# Mutations in a minibinder against a Streptomyces CAP domain-containing protein

The binder covers a mixed surface on its target, a CAP domain-containing protein from Streptomyces. A short helix bearing prolines and histidines lies beside a strand and loops, with several arginines along one side. All structures and binding outcomes described here are computed, and none has been measured.

Target sequence: MAAELNRRRTKAGCHRVQLRVPLTRAAQAHSADMARTRHLGHTGTDGSSPQERMRAAGYRPRRSGEVVAADTDTASATVKMWMKSPPHRHIILTCRYTDAGIGRADGPGGPWWTVDLAARR

Starting binder sequence: MSEFIKELVEMLTFMAAEQGKGKSDIYAMLYSRFSELKDKSYEEIVEEAKKILKEYLSPSDYELGEEQLKNLAKQYEEEEKEEKEEKEK

Folding the sequences together gives this model.
Amino acid sequence: MAAELNRRRTKAGCHRVQLRVPLTRAAQAHSADMARTRHLGHTGTDGSSPQERMRAAGYRPRRSGEVVAADTDTASATVKMWMKSPPHRHIILTCRYTDAGIGRADGPGGPWWTVDLAARR
Amino acid sequence: MSEFIKELVEMLTFMAAEQGKGKSDIYAMLYSRFSELKDKSYEEIVEEAKKILKEYLSPSDYELGEEQLKNLAKQYEEEEKEEKEEKEK
């Protein structure tokens, strides 16, 4: 997943994002939440936004974005799908983001993917 | 506000350029249009930006695009609030 995102980002002239433990913790938790509820979306079952989840995990974003997917079996297929969608592609190709977190959860309707992208305060 | 307008126009241009129009022509048109709105509220500017997304995006892509617009505005509003609170300390 990180390699696929960074290949697309460097091709577009952006710097690579670095994986950060707190962002991955937030993304993993959201993927597990989506898998448990089988609901694809950005709002957690506790009503949390992506940015609130990042803060709760110990990351203070200045700028952030999130992309989610279900039912794409590989990181490559998932990124390819996001890149065909202008708003998903925009999030991935926002050069201001320096950091990322990646979540995946298996189960019915899965895999359930979450990528959190952010710039630190 | 000026950074918000610039970032908003870059986002809209990026999304609209996929429709086969020239990117620089789209950027110039949108920048001119949204620069006239710099004295409006974030909410009013987002409503105008939604019209652009609805023109260029499929219905399913529009929903995520709309959320991106709202999130961008919320991020700038939160930064303005935090900056004012810090100056008042």

The 89-residue binder meets this surface mainly through helices 1 and 4, which lie against the target's P86, P87 and H90 and extend acidic side chains toward its arginines. Each round mutates the baseline, the best design so far, and is compared with it.

## Round 1: L to E at position 64

With L to E at position 64, in helix 4, the modelled interface improves. Leucine rests against the target's H42, P87 and H88. Glutamate keeps these contacts and adds a hydrogen bond to H42, suggesting that this histidine-lined site suits a side chain with a polar tip. The mutation enters the baseline.

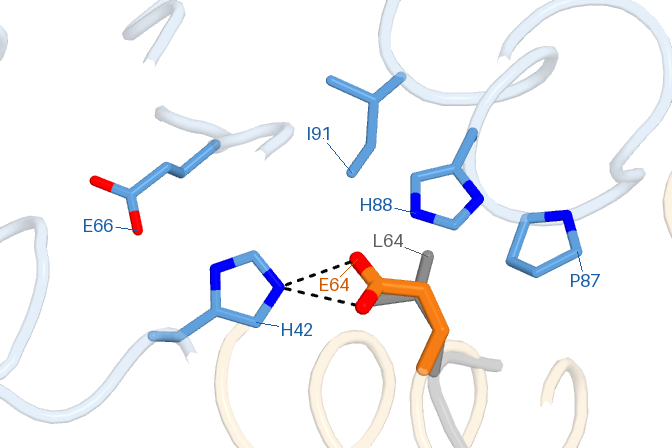
L to E at position 64, with the old side chain in gray, the new one in orange and target residues H42, E66, P87, H88 and I91 in blue. In every panel, a dashed line is a polar contact in that particular model; the text counts only contacts that most of the models share.

## Round 2: Y to H at position 76

Y to H at position 76, in helix 4, leaves predicted binding about the same. Both rings lie against the target's R63 and hydrogen-bond to it, so histidine appears to fill the same role. The baseline keeps tyrosine.

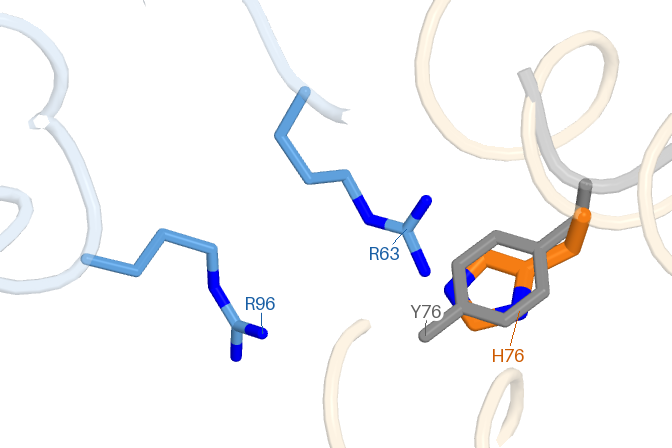
Y to H at position 76, with target R63 and R96.

## Round 3: D to I at position 61

D to I at position 61, in helix 4, is predicted to impair binding. Aspartate hydrogen-bonds to the target's S85 and touches P87, whereas isoleucine only touches P86. The binder's M15 also loses contact with target H90. Nonpolar contact seems a poor substitute for the hydrogen bond, and aspartate stays.

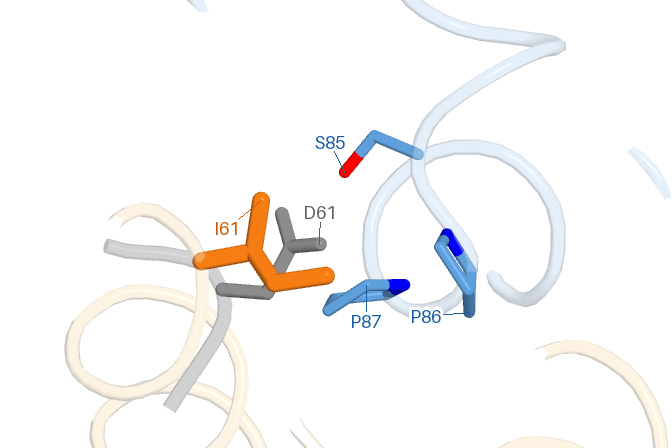
D to I at position 61, with target S85, P86 and P87.

## Round 4: E to D at position 64 and E to A at position 82

The modelled interface deteriorates when E to D at position 64 is combined with E to A at position 82, both in helix 4. The shorter aspartate still touches the target's P87 and H88 but no longer reaches H42. Alanine gives up the salt bridge to target R121. Either loss could be responsible, and neither mutation is kept.

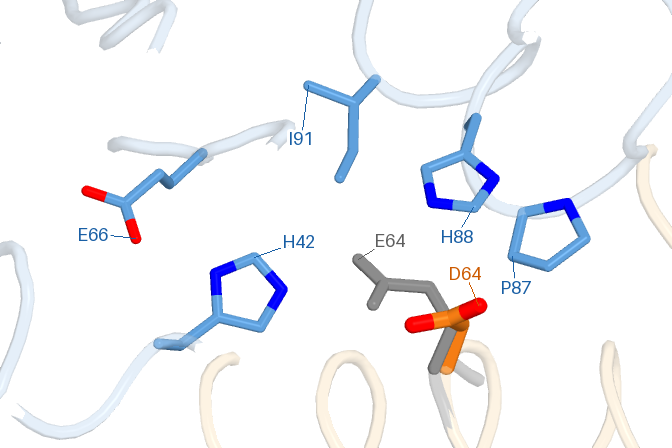
E to D at position 64, with target H42, E66, P87, H88 and I91.

## Round 5: E to S at position 18 and Y to A at position 76

Together, E to S at position 18 and Y to A at position 76 are predicted to improve binding. In helix 1, the baseline's E18 only grazes target R89, while the smaller serine settles against P86. Alanine at 76 gives up the hydrogen bond and most of the contact with target R63, but the neighboring binder residue Q75 gains a hydrogen bond to target S64. Smaller side chains may let the helices seat differently, although their separate effects are unknown. Both are carried forward.

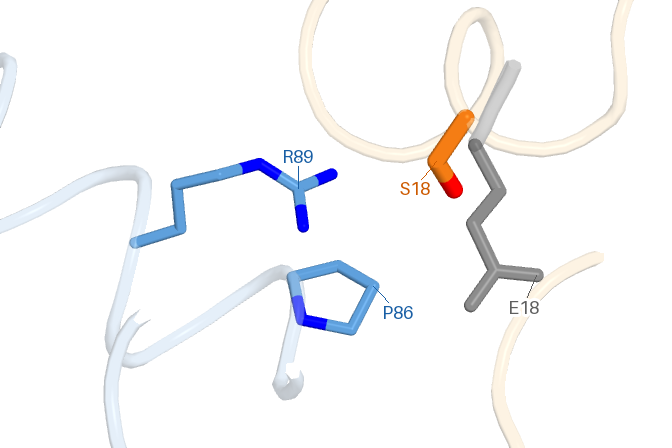
E to S at position 18, with target P86 and R89.

## Round 6: E to Q at position 7 and S to A at position 18

Pairing E to Q at position 7 with S to A at position 18, both in helix 1, makes the modelled interface deteriorate. E7 forms salt bridges with the target's R63 and R96, whereas neutral glutamine touches and hydrogen-bonds to R63 alone. Alanine preserves serine's contact with target P86.

Elsewhere, the binder's F14 loses target L93 and its Q68 loses a hydrogen bond to target H90, while its K74 gains a salt bridge to target E52. The lost charge is a plausible cause, but this pair does not isolate it. The baseline is unchanged.

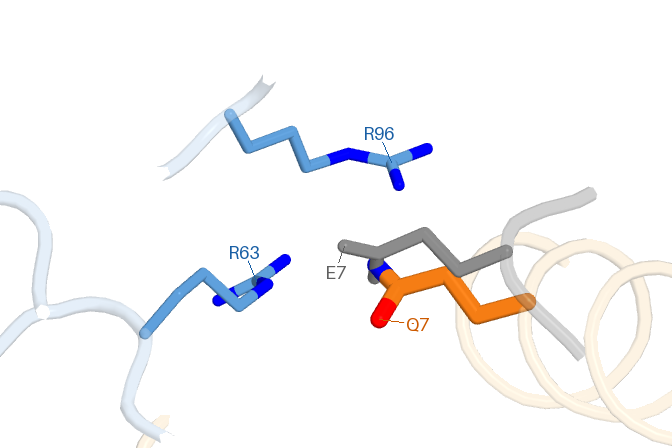
E to Q at position 7, with target R63 and R96.

## Round 7: Q to Y at position 68 and N to S at position 71

The modelled interface improves with Q to Y at position 68 and N to S at position 71, both in helix 4. Glutamine hydrogen-bonds to the target's H90 and the backbone of P87, and touches I91. Tyrosine instead lies against G65, H90 and I91 and hydrogen-bonds to Y97. Its ring and hydroxyl seem well matched to this partly nonpolar site.

Serine keeps asparagine's hydrogen bond to target Q51 but not the one to the S64 backbone, which the binder's Q75 now engages. Both mutations join the baseline, and the gain belongs to the pair.

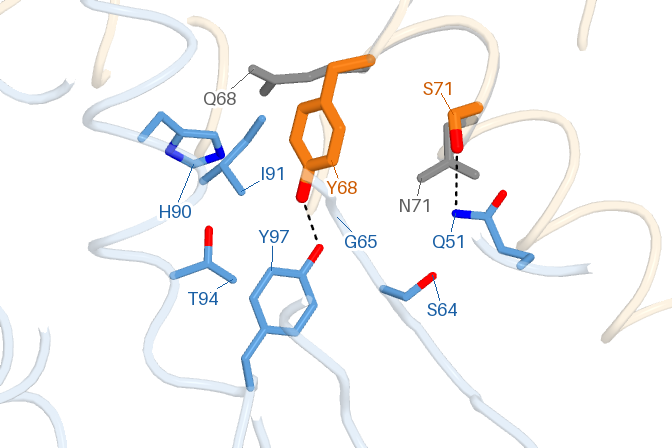
Q to Y at position 68 and N to S at position 71, with target Q51, S64, G65, H90, I91, T94 and Y97.

## Round 8: E to A at position 7

On its own, E to A at position 7 is predicted to impair binding. The salt bridges to target R63 and R96 disappear, leaving only a faint contact with R96. Together with round 6, this suggests that the arginine pair favors a negative charge here. Glutamate is retained.

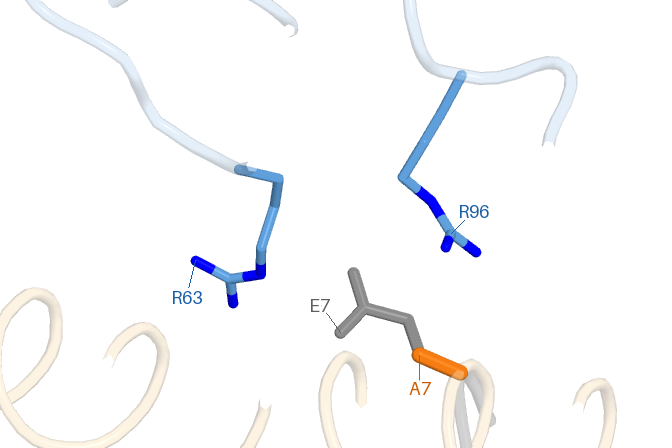
E to A at position 7, with target R63 and R96.

## Round 9: R to Y at position 33 and K to Q at position 89

R to Y at position 33 and K to Q at position 89 are jointly predicted to improve binding. These positions, in helix 2 and at the binder's C terminus, make no lasting contact with the target before or after, so contacts do not explain the gain. Both mutations are adopted.

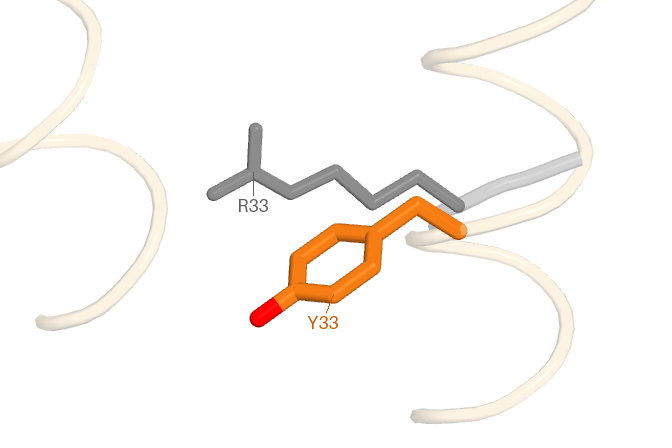
R to Y at position 33, with no target residue near enough to draw.

## Round 10: S to T at position 35

After S to T at position 35, the modelled interface is essentially unchanged. Neither side chain engages the target from this helix 2 position, and serine stays.

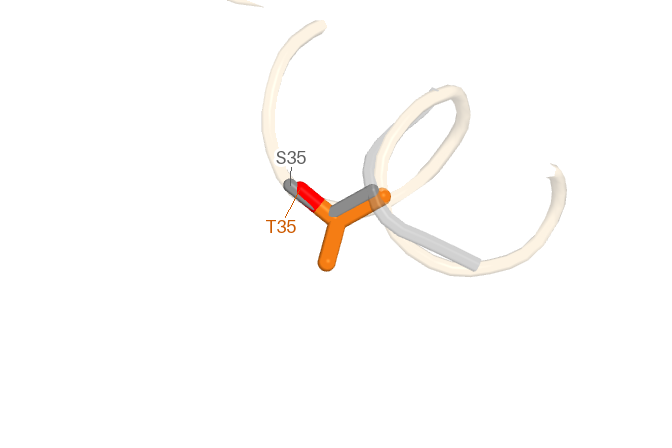
S to T at position 35, with no target residue close enough to show.

## Round 11: G to D at position 22

G to D at position 22 has little effect on predicted binding. Neither residue makes a persistent target contact from this loop, so the added charge finds no partner. The baseline keeps glycine.

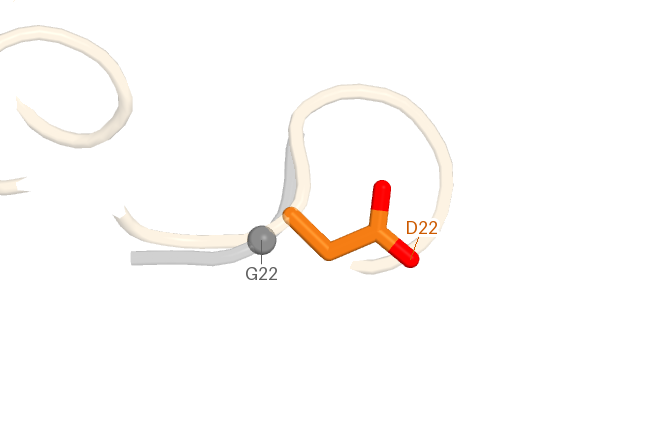
G to D at position 22, with no target residue within drawing range.

## Round 12: M to S at position 15 and E to M at position 64

With M to S at position 15 and E to M at position 64, the modelled interface deteriorates sharply. M15, in helix 1, covers the target's P86, P87 and H90, while serine only brushes P86. Methionine at 64 maintains contact with target H42, P87 and H88 but lacks the hydrogen bond to H42.

The binder's S18 and Y68 also lose contact with target P86 and G65, respectively, although its L57 and D61 gain contacts nearby. Lost nonpolar cover and the missing hydrogen bond may both contribute. The pair is discarded.

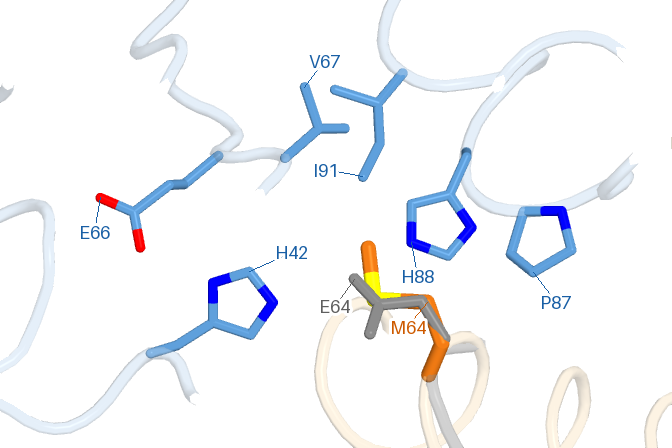
E to M at position 64, with target H42, E66, V67, P87, H88 and I91.

## Round 13: E to S at position 64 and Q to H at position 75

E to S at position 64 with Q to H at position 75 is predicted to impair binding severely. Serine hydrogen-bonds to target H88 but loses H42. In helix 4, Q75 touches the target's Q51 and R63 and bonds to the S64 backbone. Histidine extends this contact to P61 and R62 and adds hydrogen bonds.

Meanwhile, the binder's E3 switches its salt bridge from target R62 to R96, and its E10 loses the bridge to R96. The new contacts evidently do not ensure a better fit, though neither mutation can be blamed alone. Neither is kept.

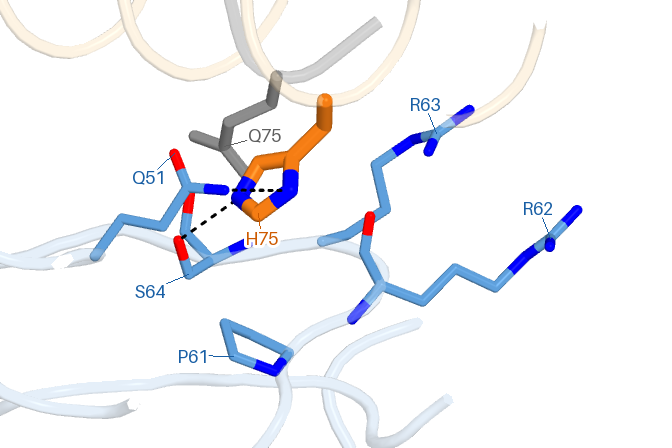
Q to H at position 75, with target Q51, P61, R62, R63 and S64.

## Round 14: S to Q at position 60 and K to R at position 74

Predicted binding holds level with S to Q at position 60 and K to R at position 74. Although both lie in helix 4, neither the old nor the new side chains consistently touch the target. The baseline stands.

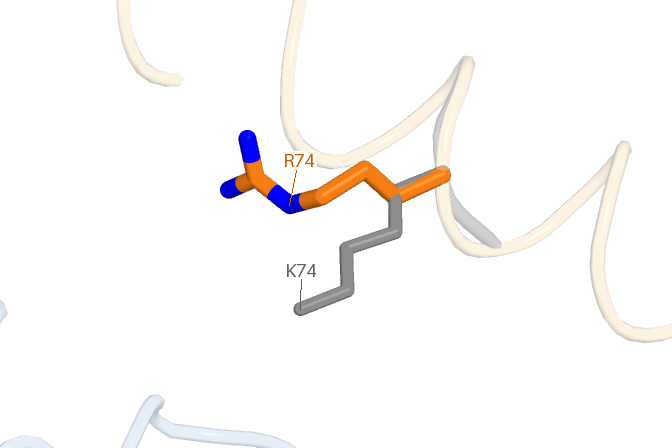
K to R at position 74, with no target residue near enough to draw.

## Round 15: L to M at position 37 and K to R at position 74

Combining L to M at position 37 with K to R at position 74 leaves the modelled interface about as good as before. Position 37, in helix 2, remains out of contact. Arginine here gains a hydrogen bond to target Q51, but its absence in round 14 suggests a marginal interaction. Neither mutation is adopted.

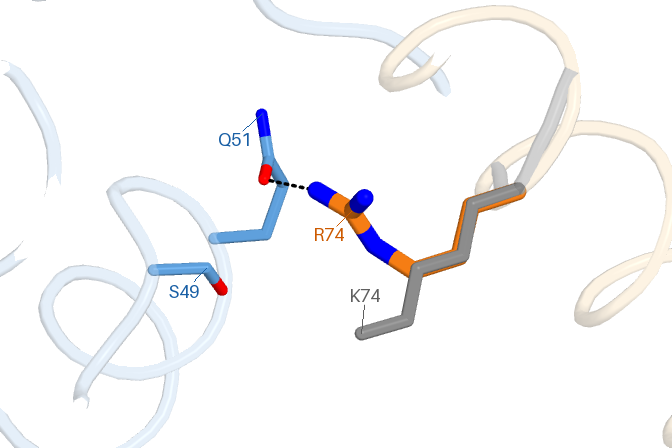
K to R at position 74, with target S49 and Q51.

## Round 16: F to A at position 14 and S to N at position 71

F to A at position 14 with S to N at position 71 is predicted to impair binding. From helix 1, phenylalanine spans the target's P86, R89, H90 and L93, whereas alanine scarcely reaches H90. Asparagine loses serine's hydrogen bond to target Q51, although it made that bond in an earlier baseline. The binder's Y68 also loses target G65 and Y97. Removing the ring plausibly loosens this region, but the effects are not separated, and both mutations are dropped.

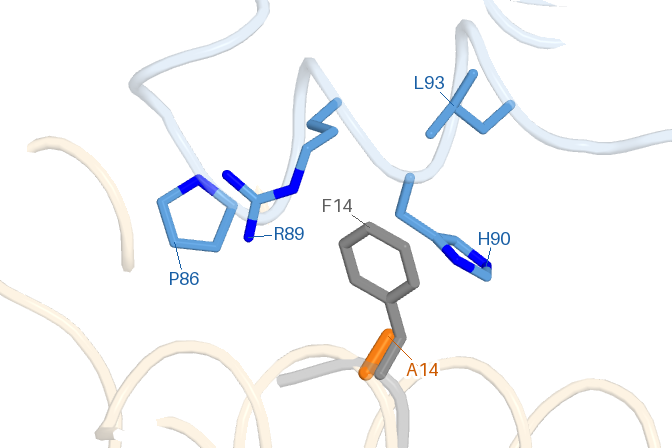
F to A at position 14, with target P86, R89, H90 and L93.

## The final design

The best design is the baseline from round 9. It carries S18, Y33, E64, Y68, S71, A76 and Q89. Its interface is predicted with confidence, and its computed binding is far better than that of the starting design.

Final binder sequence: MSEFIKELVEMLTFMAASQGKGKSDIYAMLYSYFSELKDKSYEEIVEEAKKILKEYLSPSDYEEGEEYLKSLAKQAEEEEKEEKEEKEQ

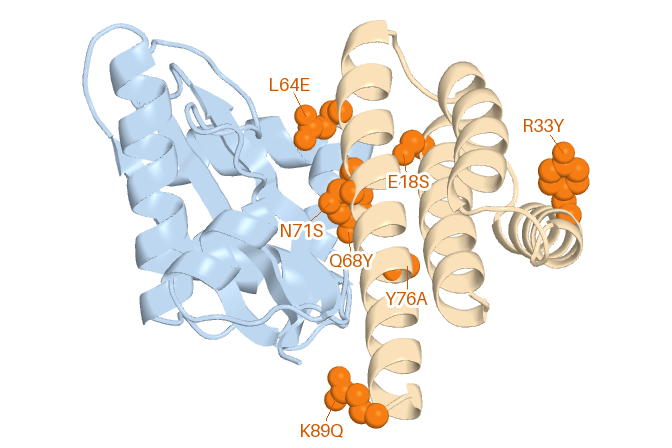
The final complex, with the target in pale blue, the binder in pale orange and side chains that differ from the start as orange spheres.

## What the predictions favor

The predictions favor large nonpolar side chains at binder positions 14 and 15, covering the target helix around P86 and H90, with tyrosine at 68 reaching target I91 and Y97. Support for these comes from paired mutations, as it does for small residues at 18, 71 and 76.

Single mutations support glutamate at 64 for the target's H42, aspartate at 61 for its S85, and glutamate at 7 for its R63 and R96. The binder's E3, E10, E79 and E82 also pair with target arginines, and its Q75 bonds to the target's S64 backbone.

The models argue against removing the charge at 7 or placing isoleucine at 61. They also disfavor every tested design that shrinks position 14 or 15, or that gives up the hydrogen bond from position 64 to target H42.